Q: The target is an SMI1/KNR4 family protein from bacteria.

Target sequence: MKLLNAKELYDTFEYPESFQKVVELNLIDYDLWYLMSNEQVLTRIEGLKNRYPNRKLIPFARRDDSDDIACFEIGKADKVEIIHDFTGVGYEQRKEFETFWDWFKSAIDEMVEYNE

Starting minibinder sequence: HKTKREKTEELVKEIAERFEKEDPEVAKEFRELAEEIKNESPDEILEQSIANAFLTVKKFKMNEFMHRLVDLYMQ

Predicted starting complex, target first:
């Protein structure tokens, strides 16, 4: 999968190298969490801009069992924020991870627990 | 203290052993991969080996190896 460029998202955004590596190696499906397709990202970004106009969120992963999405945010490097979408402004952020790798390990831990 | 390469070689060998009875051809593939890693394959091959192991471990639900793979990938 070819990642979206900065012009398609926000002019100042580049995907973290950690995320680029995971996509390059085709590690997309973690049973509970999945990486979003480019079409899903572009559609969701437009909705997020409308619902949370004070934020510049870049969604990259979703779950089918909830409205939670994992996002990067402009100016926050590879920090990952879990957004419960369609919630009122100021109530949407559920959790955060300091790095993409922290989120990735958590997503895999959930997959392992789910399959036990 | 073991290097990422050494830990990856060990893990790939253990996966090969796990497949010895169930799928000898898969076991052979992972043994050959372990030998490539031991013989100083390029870093790109090492990372691809970890990714291939991840996909195999996920497919066969070999949870005992999954945490080790994630830790290696994060190094």
């Amino acid at each position: 999968m070819k990642l979206l460029n900065a012009k398609e998202l926000y002019d100042t955004f580049e995907y973290p190298e950690s995320f680029q590596k995971v996509v390059e190696l085709n590690l997309i499906d973690y049973d509970l969490w999945y990486l979003m397709s480019n079409e899903q990202v572009l559609t969701r970004i437009e909705g997020l801009k409308n619902r949370y106009p004070n934020r510049k969120l870049i969604p990259f992963a979703r779950r089918d069992d909830s409205d939670d999405i994992a996002c990067f945010e402009i100016g926050k490097a590879d920090k990952v924020e879990i957004i419960h979408d369609f919630t009122g402004v100021g109530y949407e952020q559920r959790k955060e991870f300091e790095t993409f790798w922290d989120w990735f390990k958590s997503a895999i831990d959930e997959m392992v627990e789910y399959n036990e | 203290h073991k290097t990422k390469r050494e830990k990856t070689e060990e893990l790939v060998k253990e996966i090969a052993e796990r497949f010895e009875k169930e799928d000898p051809e898969v076991a052979k593939e992972f043994r050959e991969l372990a030998e490539e890693i031991k013989n100083e394959s390029p870093d790109e091959i090492l990372e691809q080996s970890i990714a291939n192991a991840f996909l195999t471990v996920k497919k066969f639900k070999m949870n005992e190896f999954m945490h080790r793979l994630v830790d290696l990938y994060m190094q």

A: Every structure and outcome here is computed, so the verdicts reflect predicted interfaces and not measured affinities.

Q: The first design makes the binder substitutions E47R, A51T, F54L and H67W. What happens?

A: Glu47 starts with a salt bridge to target Lys21, Ala51 rests on target Leu25, Phe54 lies against target Leu27, Tyr30 and Ile108, and His67 grazes target Asp109 and Val112. Predicted binding is reduced, so the starting sequence remains the working design. No reliable pose emerges. Arginine might repel target Lys21, but no single substitution can be blamed.

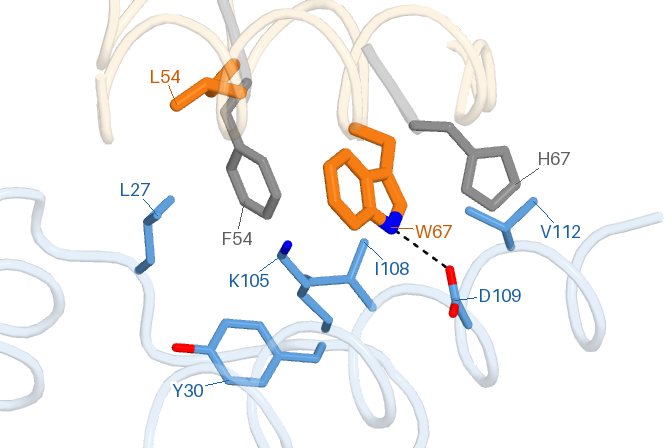
H67W and F54L near target Leu27, Tyr30, Ile108 and Asp109, with old side chains gray, new ones orange and target residues blue. The close-ups each come from a single predicted structure, whose polar contacts are dashed; the text goes by what most predictions agree on, which may be fewer bonds.

Q: What about A51M, F54Y, K61E and M66V?

A: Ala51 and Phe54 have the contacts just described, Lys61 brushes target Asn115, and Met66 covers target Ile108, Met111 and Val112. The calculation disfavors this set. It cannot place the binder with confidence, so no contacts explain the loss.

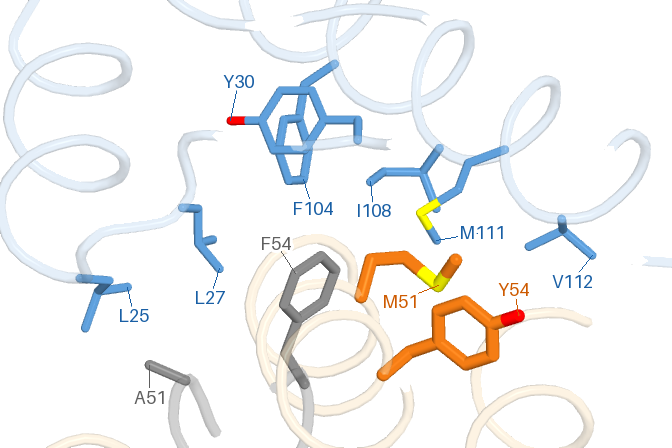
F54Y and A51M with target Leu25, Leu27, Tyr30 and Ile108.

Q: And Y73V alone?

A: Tyr73, in binder helix 4, touches target Leu25, Leu27, Trp101 and Phe104. The substitution brings a large predicted gain and enters the working design. Val73 keeps all those contacts except Leu25 and adds a backbone hydrogen bond to target Lys21. A compact hydrophobic side chain may let the helix end settle better in this pose, though that need not hold in another.

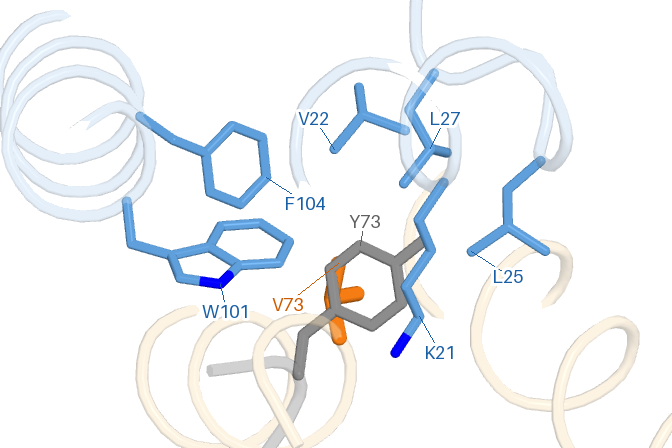
Y73V among target Lys21, Leu25, Leu27, Trp101 and Phe104.

Q: What does M74E do next door?

A: Met74 leans on target Trp101 and Lys105. Predicted binding is essentially unchanged, and methionine stays. Glu74 still touches the tryptophan and forms a salt bridge with the lysine, perhaps an even trade for the packing it gives up.

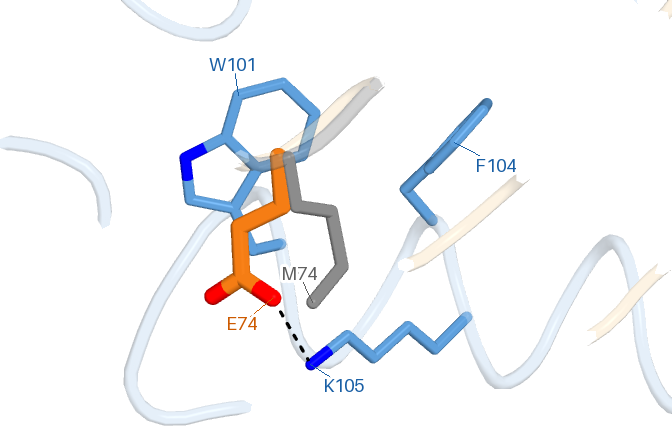
M74E beside target Trp101, Phe104 and Lys105.

Q: How does M66I fare?

A: Met66 reaches from helix 4 to target Ile108, Met111 and Val112. The modelled interface is about as good as before, and the substitution is not kept. Ile66 touches only target Val112, while binder Ala51 picks up target Leu27, which may compensate.

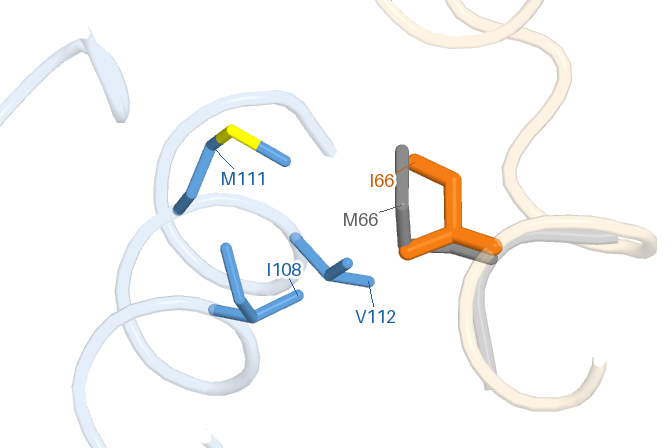
M66I facing target Ile108, Met111 and Val112.

Q: Suppose E47D, Q48D, K58R and M74E come together.

A: Glu47 pairs with target Lys21, and Gln48 skims target Glu24 and Leu25. Lys58 lies along target Tyr30 and Met111 and pairs with target Asp31, while Met74 meets target Trp101 and Lys105. The result is a predicted loss.

Arg58 forms salt bridges with target Asp29 and Asp31, and Glu74 with target Lys105. Asp47, however, swaps its salt bridge for contact with target Leu25, and Asp48 has no lasting partner. Extra charge pairs evidently do not guarantee a predicted gain, and the cause of the loss is unresolved.

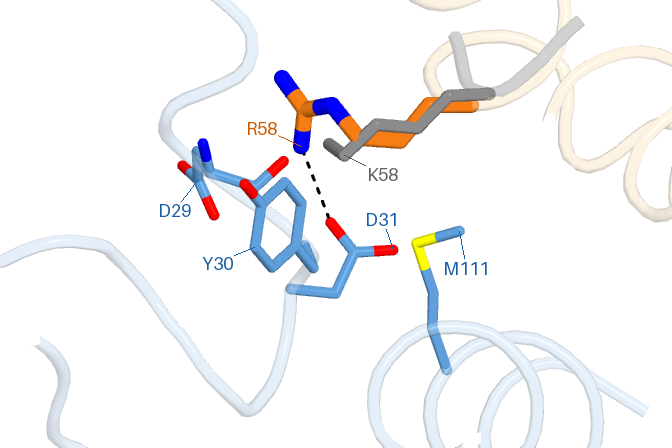
K58R with target Asp29, Tyr30, Asp31 and Met111.

Q: What comes of V73I?

A: Val73 touches target Leu27, Trp101 and Phe104 and has the backbone hydrogen bond to target Lys21. The calculation shows no real preference, so valine stays. Ile73 makes the same contacts, suggesting that its extra carbon fits but adds little.

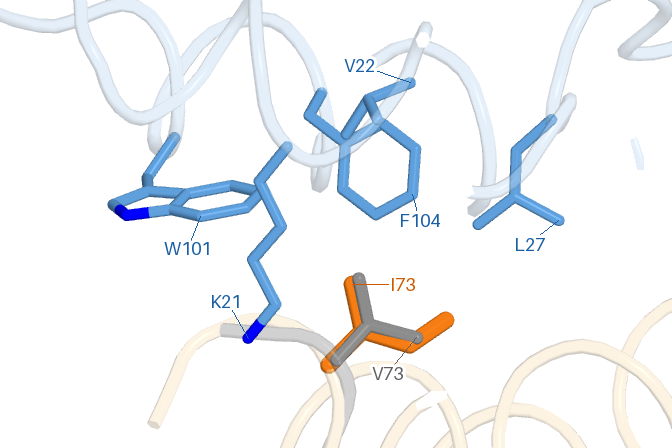
V73I near target Lys21, Leu27, Trp101 and Phe104.

Q: And the design with E47V, M66L, V73D and Q75E?

A: Glu47, Val73 and Gln75 all engage target Lys21, the first by a salt bridge and the others by backbone hydrogen bonds. Val73 also sits on the target patch around Trp101, and Met66 on the one around Ile108. The modelled interface deteriorates sharply.

The pose shifts, and Asp73 pairs with target Lys21 but loses the hydrophobic contacts. Val47 rests on target Lys21 and Leu25, Leu66 retains only target Ile108, and Glu75 disengages. Placing a carboxylate at a nonpolar patch is a plausible cost, although it is not isolated here.

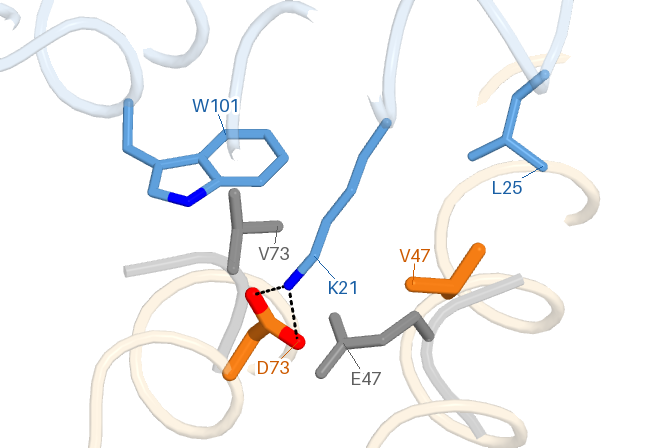
V73D and E47V near target Lys21, Leu25 and Trp101, with the old binder laid onto the new pose.

Q: What about R5E, N52F, V73Y and M74E?

A: Binder Arg5 and Asn52 have no stable contact with the target. Val73 holds target Lys21, Leu27, Trp101 and Phe104, and Met74 meets target Trp101 and Lys105. Predicted binding is improved, and this becomes the working design.

In a shifted pose, Tyr73 and Glu74 touch only target Trp101, while Glu5 and Phe52 remain off the interface. Glu47 gains packing against target Lys21 and Leu25, and Phe54 against target Tyr30. Binder Lys4 no longer sits near the like charge of target Lys21, though Leu55 and Lys58 lose some packing. The new seating may explain why tyrosine is now acceptable at 73, but no one substitution earns the credit.

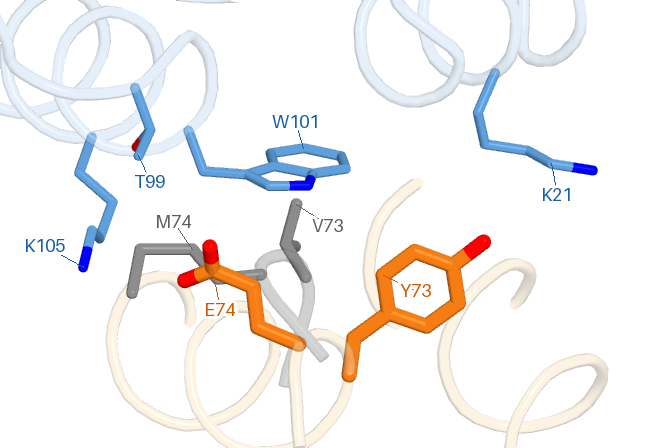
V73Y and M74E near target Lys21, Trp101 and Lys105, with the old binder laid onto the new pose.

Q: How does E74W compare?

A: Glu74 touches just target Trp101. Predicted binding stays about level, and glutamate is retained. Trp74 also reaches target Glu17 and Ser18, but binder His67 loses its packing against target Asp109, possibly cancelling any benefit.

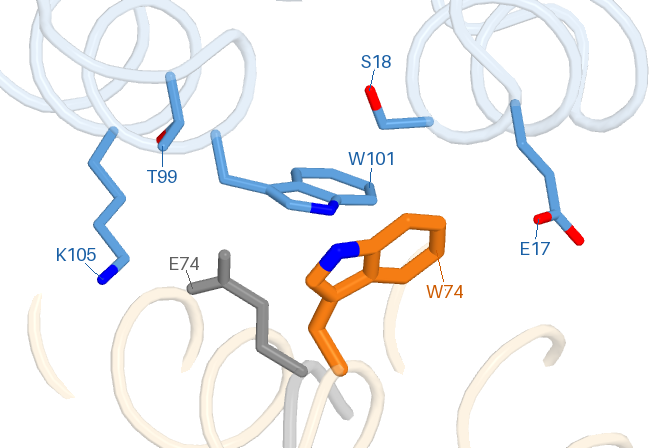
E74W with target Glu17, Ser18 and Trp101.

Q: What follows from I50A, F54L, K61D and D71E?

A: In helix 3, Ile50 meets target Phe104, and Phe54 meets target Leu27, Tyr30 and Ile108. Lys61, in a loop, rests on target Val112, and Asp71 pairs with target Lys105. There is a large predicted loss, with no dependable pose to inspect. Shrinking the side chains at 50 and 54 may hollow out the hydrophobic contact, though the other substitutions could contribute.

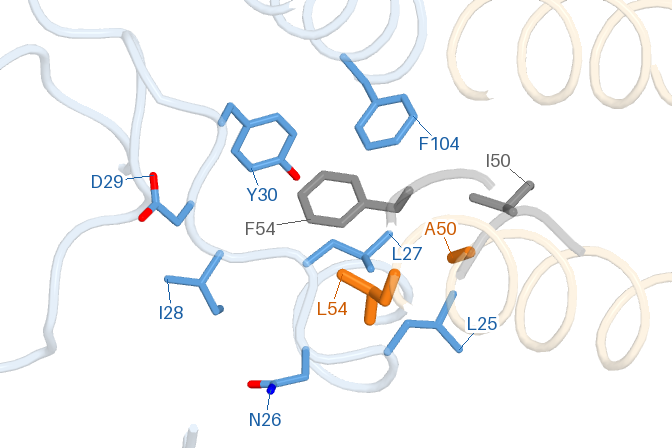
F54L and I50A near target Leu27, Tyr30 and Phe104, with the variant laid onto the earlier design's pose.

Q: And E17D, F54Y, T56Y and Y73L?

A: Binder Glu17 and Thr56 lack regular target partners. Phe54 lies on target Leu27, Tyr30 and Ile108, and Tyr73 on target Trp101. The calculation finds little difference, so the working design stands.

Tyr54 keeps target Leu27 and hydrogen-bonds to the backbone of target Asp29, which may offset the lost packing. Leu73 still meets target Trp101, and Asp17 and Tyr56 stay uninvolved. F54Y is thus tolerable here, despite appearing in an earlier disfavored set.

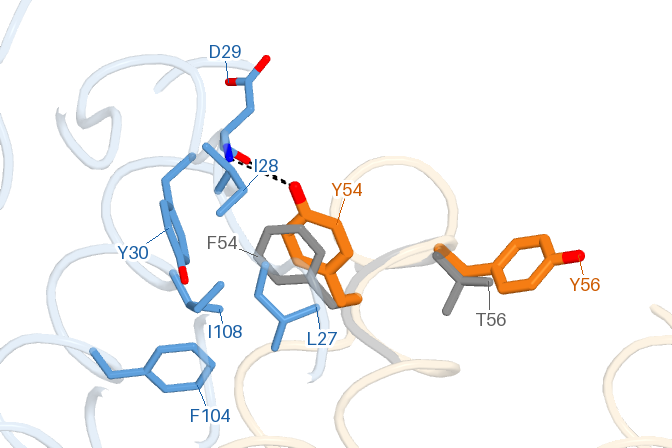
F54Y and T56Y with target Leu27, Asp29, Tyr30 and Ile108.

Q: What does E47D do by itself?

A: Glu47 lies against target Lys21 and Leu25 and forms a salt bridge with the lysine. Predicted binding holds steady, and glutamate stays. Asp47 preserves these interactions while some helix 4 contacts rearrange, so a shorter acid seems sufficient in this pose.

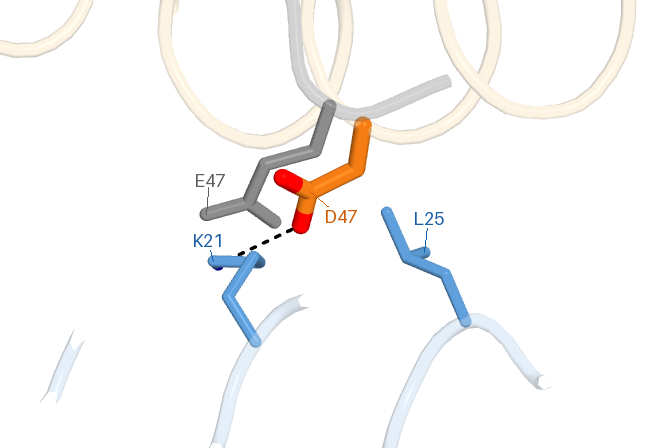
E47D beside target Lys21 and Leu25.

Q: And F54E by itself?

A: The Phe54 ring spans target Leu27, Tyr30 and Ile108. This substitution is disfavored by the calculation. Glu54 still reaches the first two but loses Ile108. It probably covers the patch less well, and taking a charge out of water into nonpolar surroundings is costly.

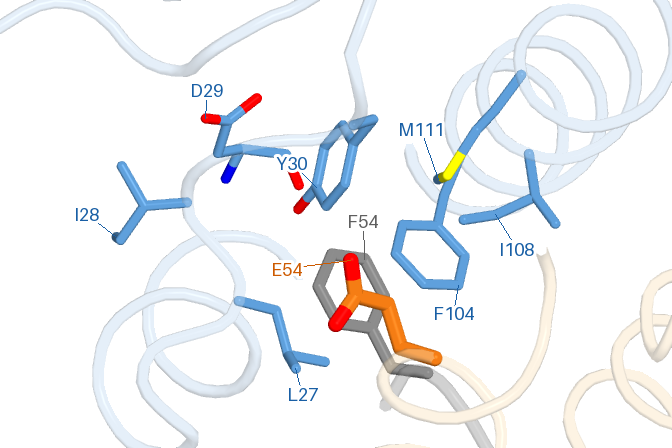
F54E among target Leu27, Asp29, Tyr30 and Ile108.

Q: How about K13E, A34V, E44I and Q75E?

A: None of these binder residues has a persistent target contact in the working design. The modelled interface neither improves nor deteriorates appreciably, and the set is not adopted. The replacements also stay clear of the target, which likely explains the result.

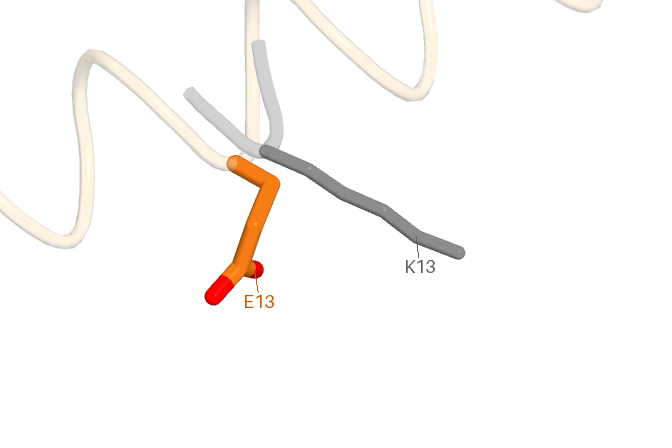
K13E, with no target residue close enough to be drawn.

Q: What happens with E47G, F54I, V57I and Y73E?

A: Glu47 engages target Lys21 and Leu25, and Phe54 covers target Leu27, Tyr30 and Ile108. Val57 touches target Met111, and Tyr73 target Trp101. Predicted binding is greatly reduced.

Gly47 scarcely reaches its former partners, Ile54 exchanges target Tyr30 for Phe104, and Ile57 adds target Val112. Glu73 keeps target Trp101 and pairs with target Lys21. Losing the acid at 47, losing the ring at 54 and adding charge at 73 could each contribute.

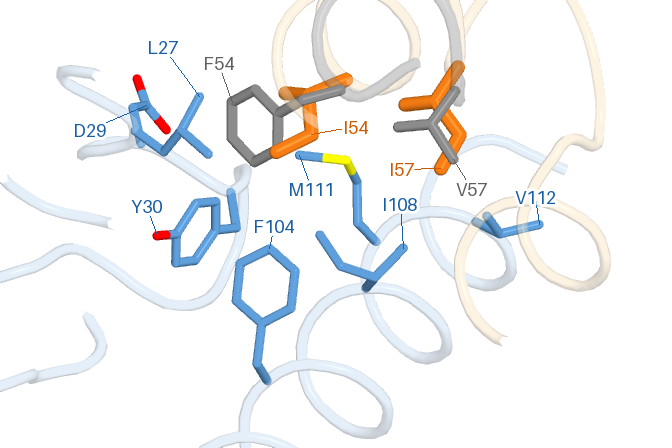
F54I and V57I with target Leu27, Tyr30, Phe104, Ile108, Met111 and Val112.

Q: Which design comes out best overall?

A: It is the working design made with R5E, N52F, V73Y and M74E: HKTKEEKTEELVKEIAERFEKEDPEVAKEFRELAEEIKNESPDEILEQSIAFAFLTVKKFKMNEFMHRLVDLYEQ

Its interface is modelled with confidence and shows a large predicted gain over the start. Because position 73 returns to tyrosine, only R5E, N52F and M74E differ from the starting sequence. The first two make no steady contact, and the third is neutral alone in the Val73 design, so their direct contacts do not explain the gain.

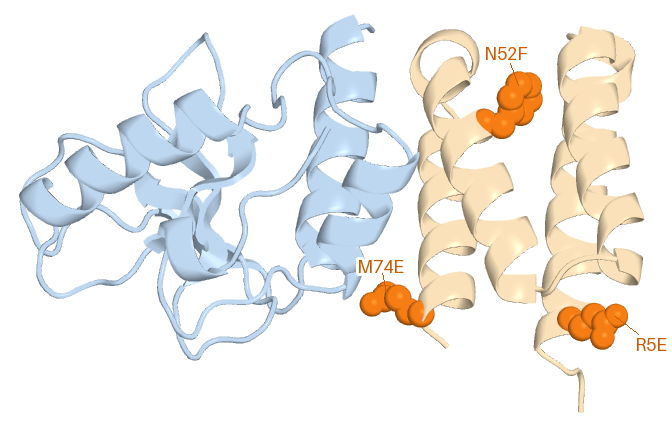
The whole final complex, with the target pale blue, the binder pale orange and side chains that differ from the start as orange spheres.

Q: What does this target want from a binder?

A: The predictions favor a hydrophobic face on binder helices 3 and 4. An aromatic ring at 54 suits the target patch of Leu27, Tyr30 and Ile108. Around it, binder Ile50, Val57, Met66 and Val70 cover target Trp101, Phe104, Ile108 and Met111, though their individual importance is less certain. Position 73 accepts valine, isoleucine, leucine or tyrosine against target Trp101, depending on the pose and the other substitutions.

Polar partners surround this face in the favored model: an acid at 47 for target Lys21, Lys58 for target Asp31, Asn63 and His67 for target Asp109, and Asp71 for target Lys105. Position 74 is permissive, taking methionine, glutamate or tryptophan.

The clearest thing to avoid is an acid at 54. The predictions also disfavor designs with an acid at 73, leucine or isoleucine at 54, or no acid at 47, although that evidence comes only from combined substitutions.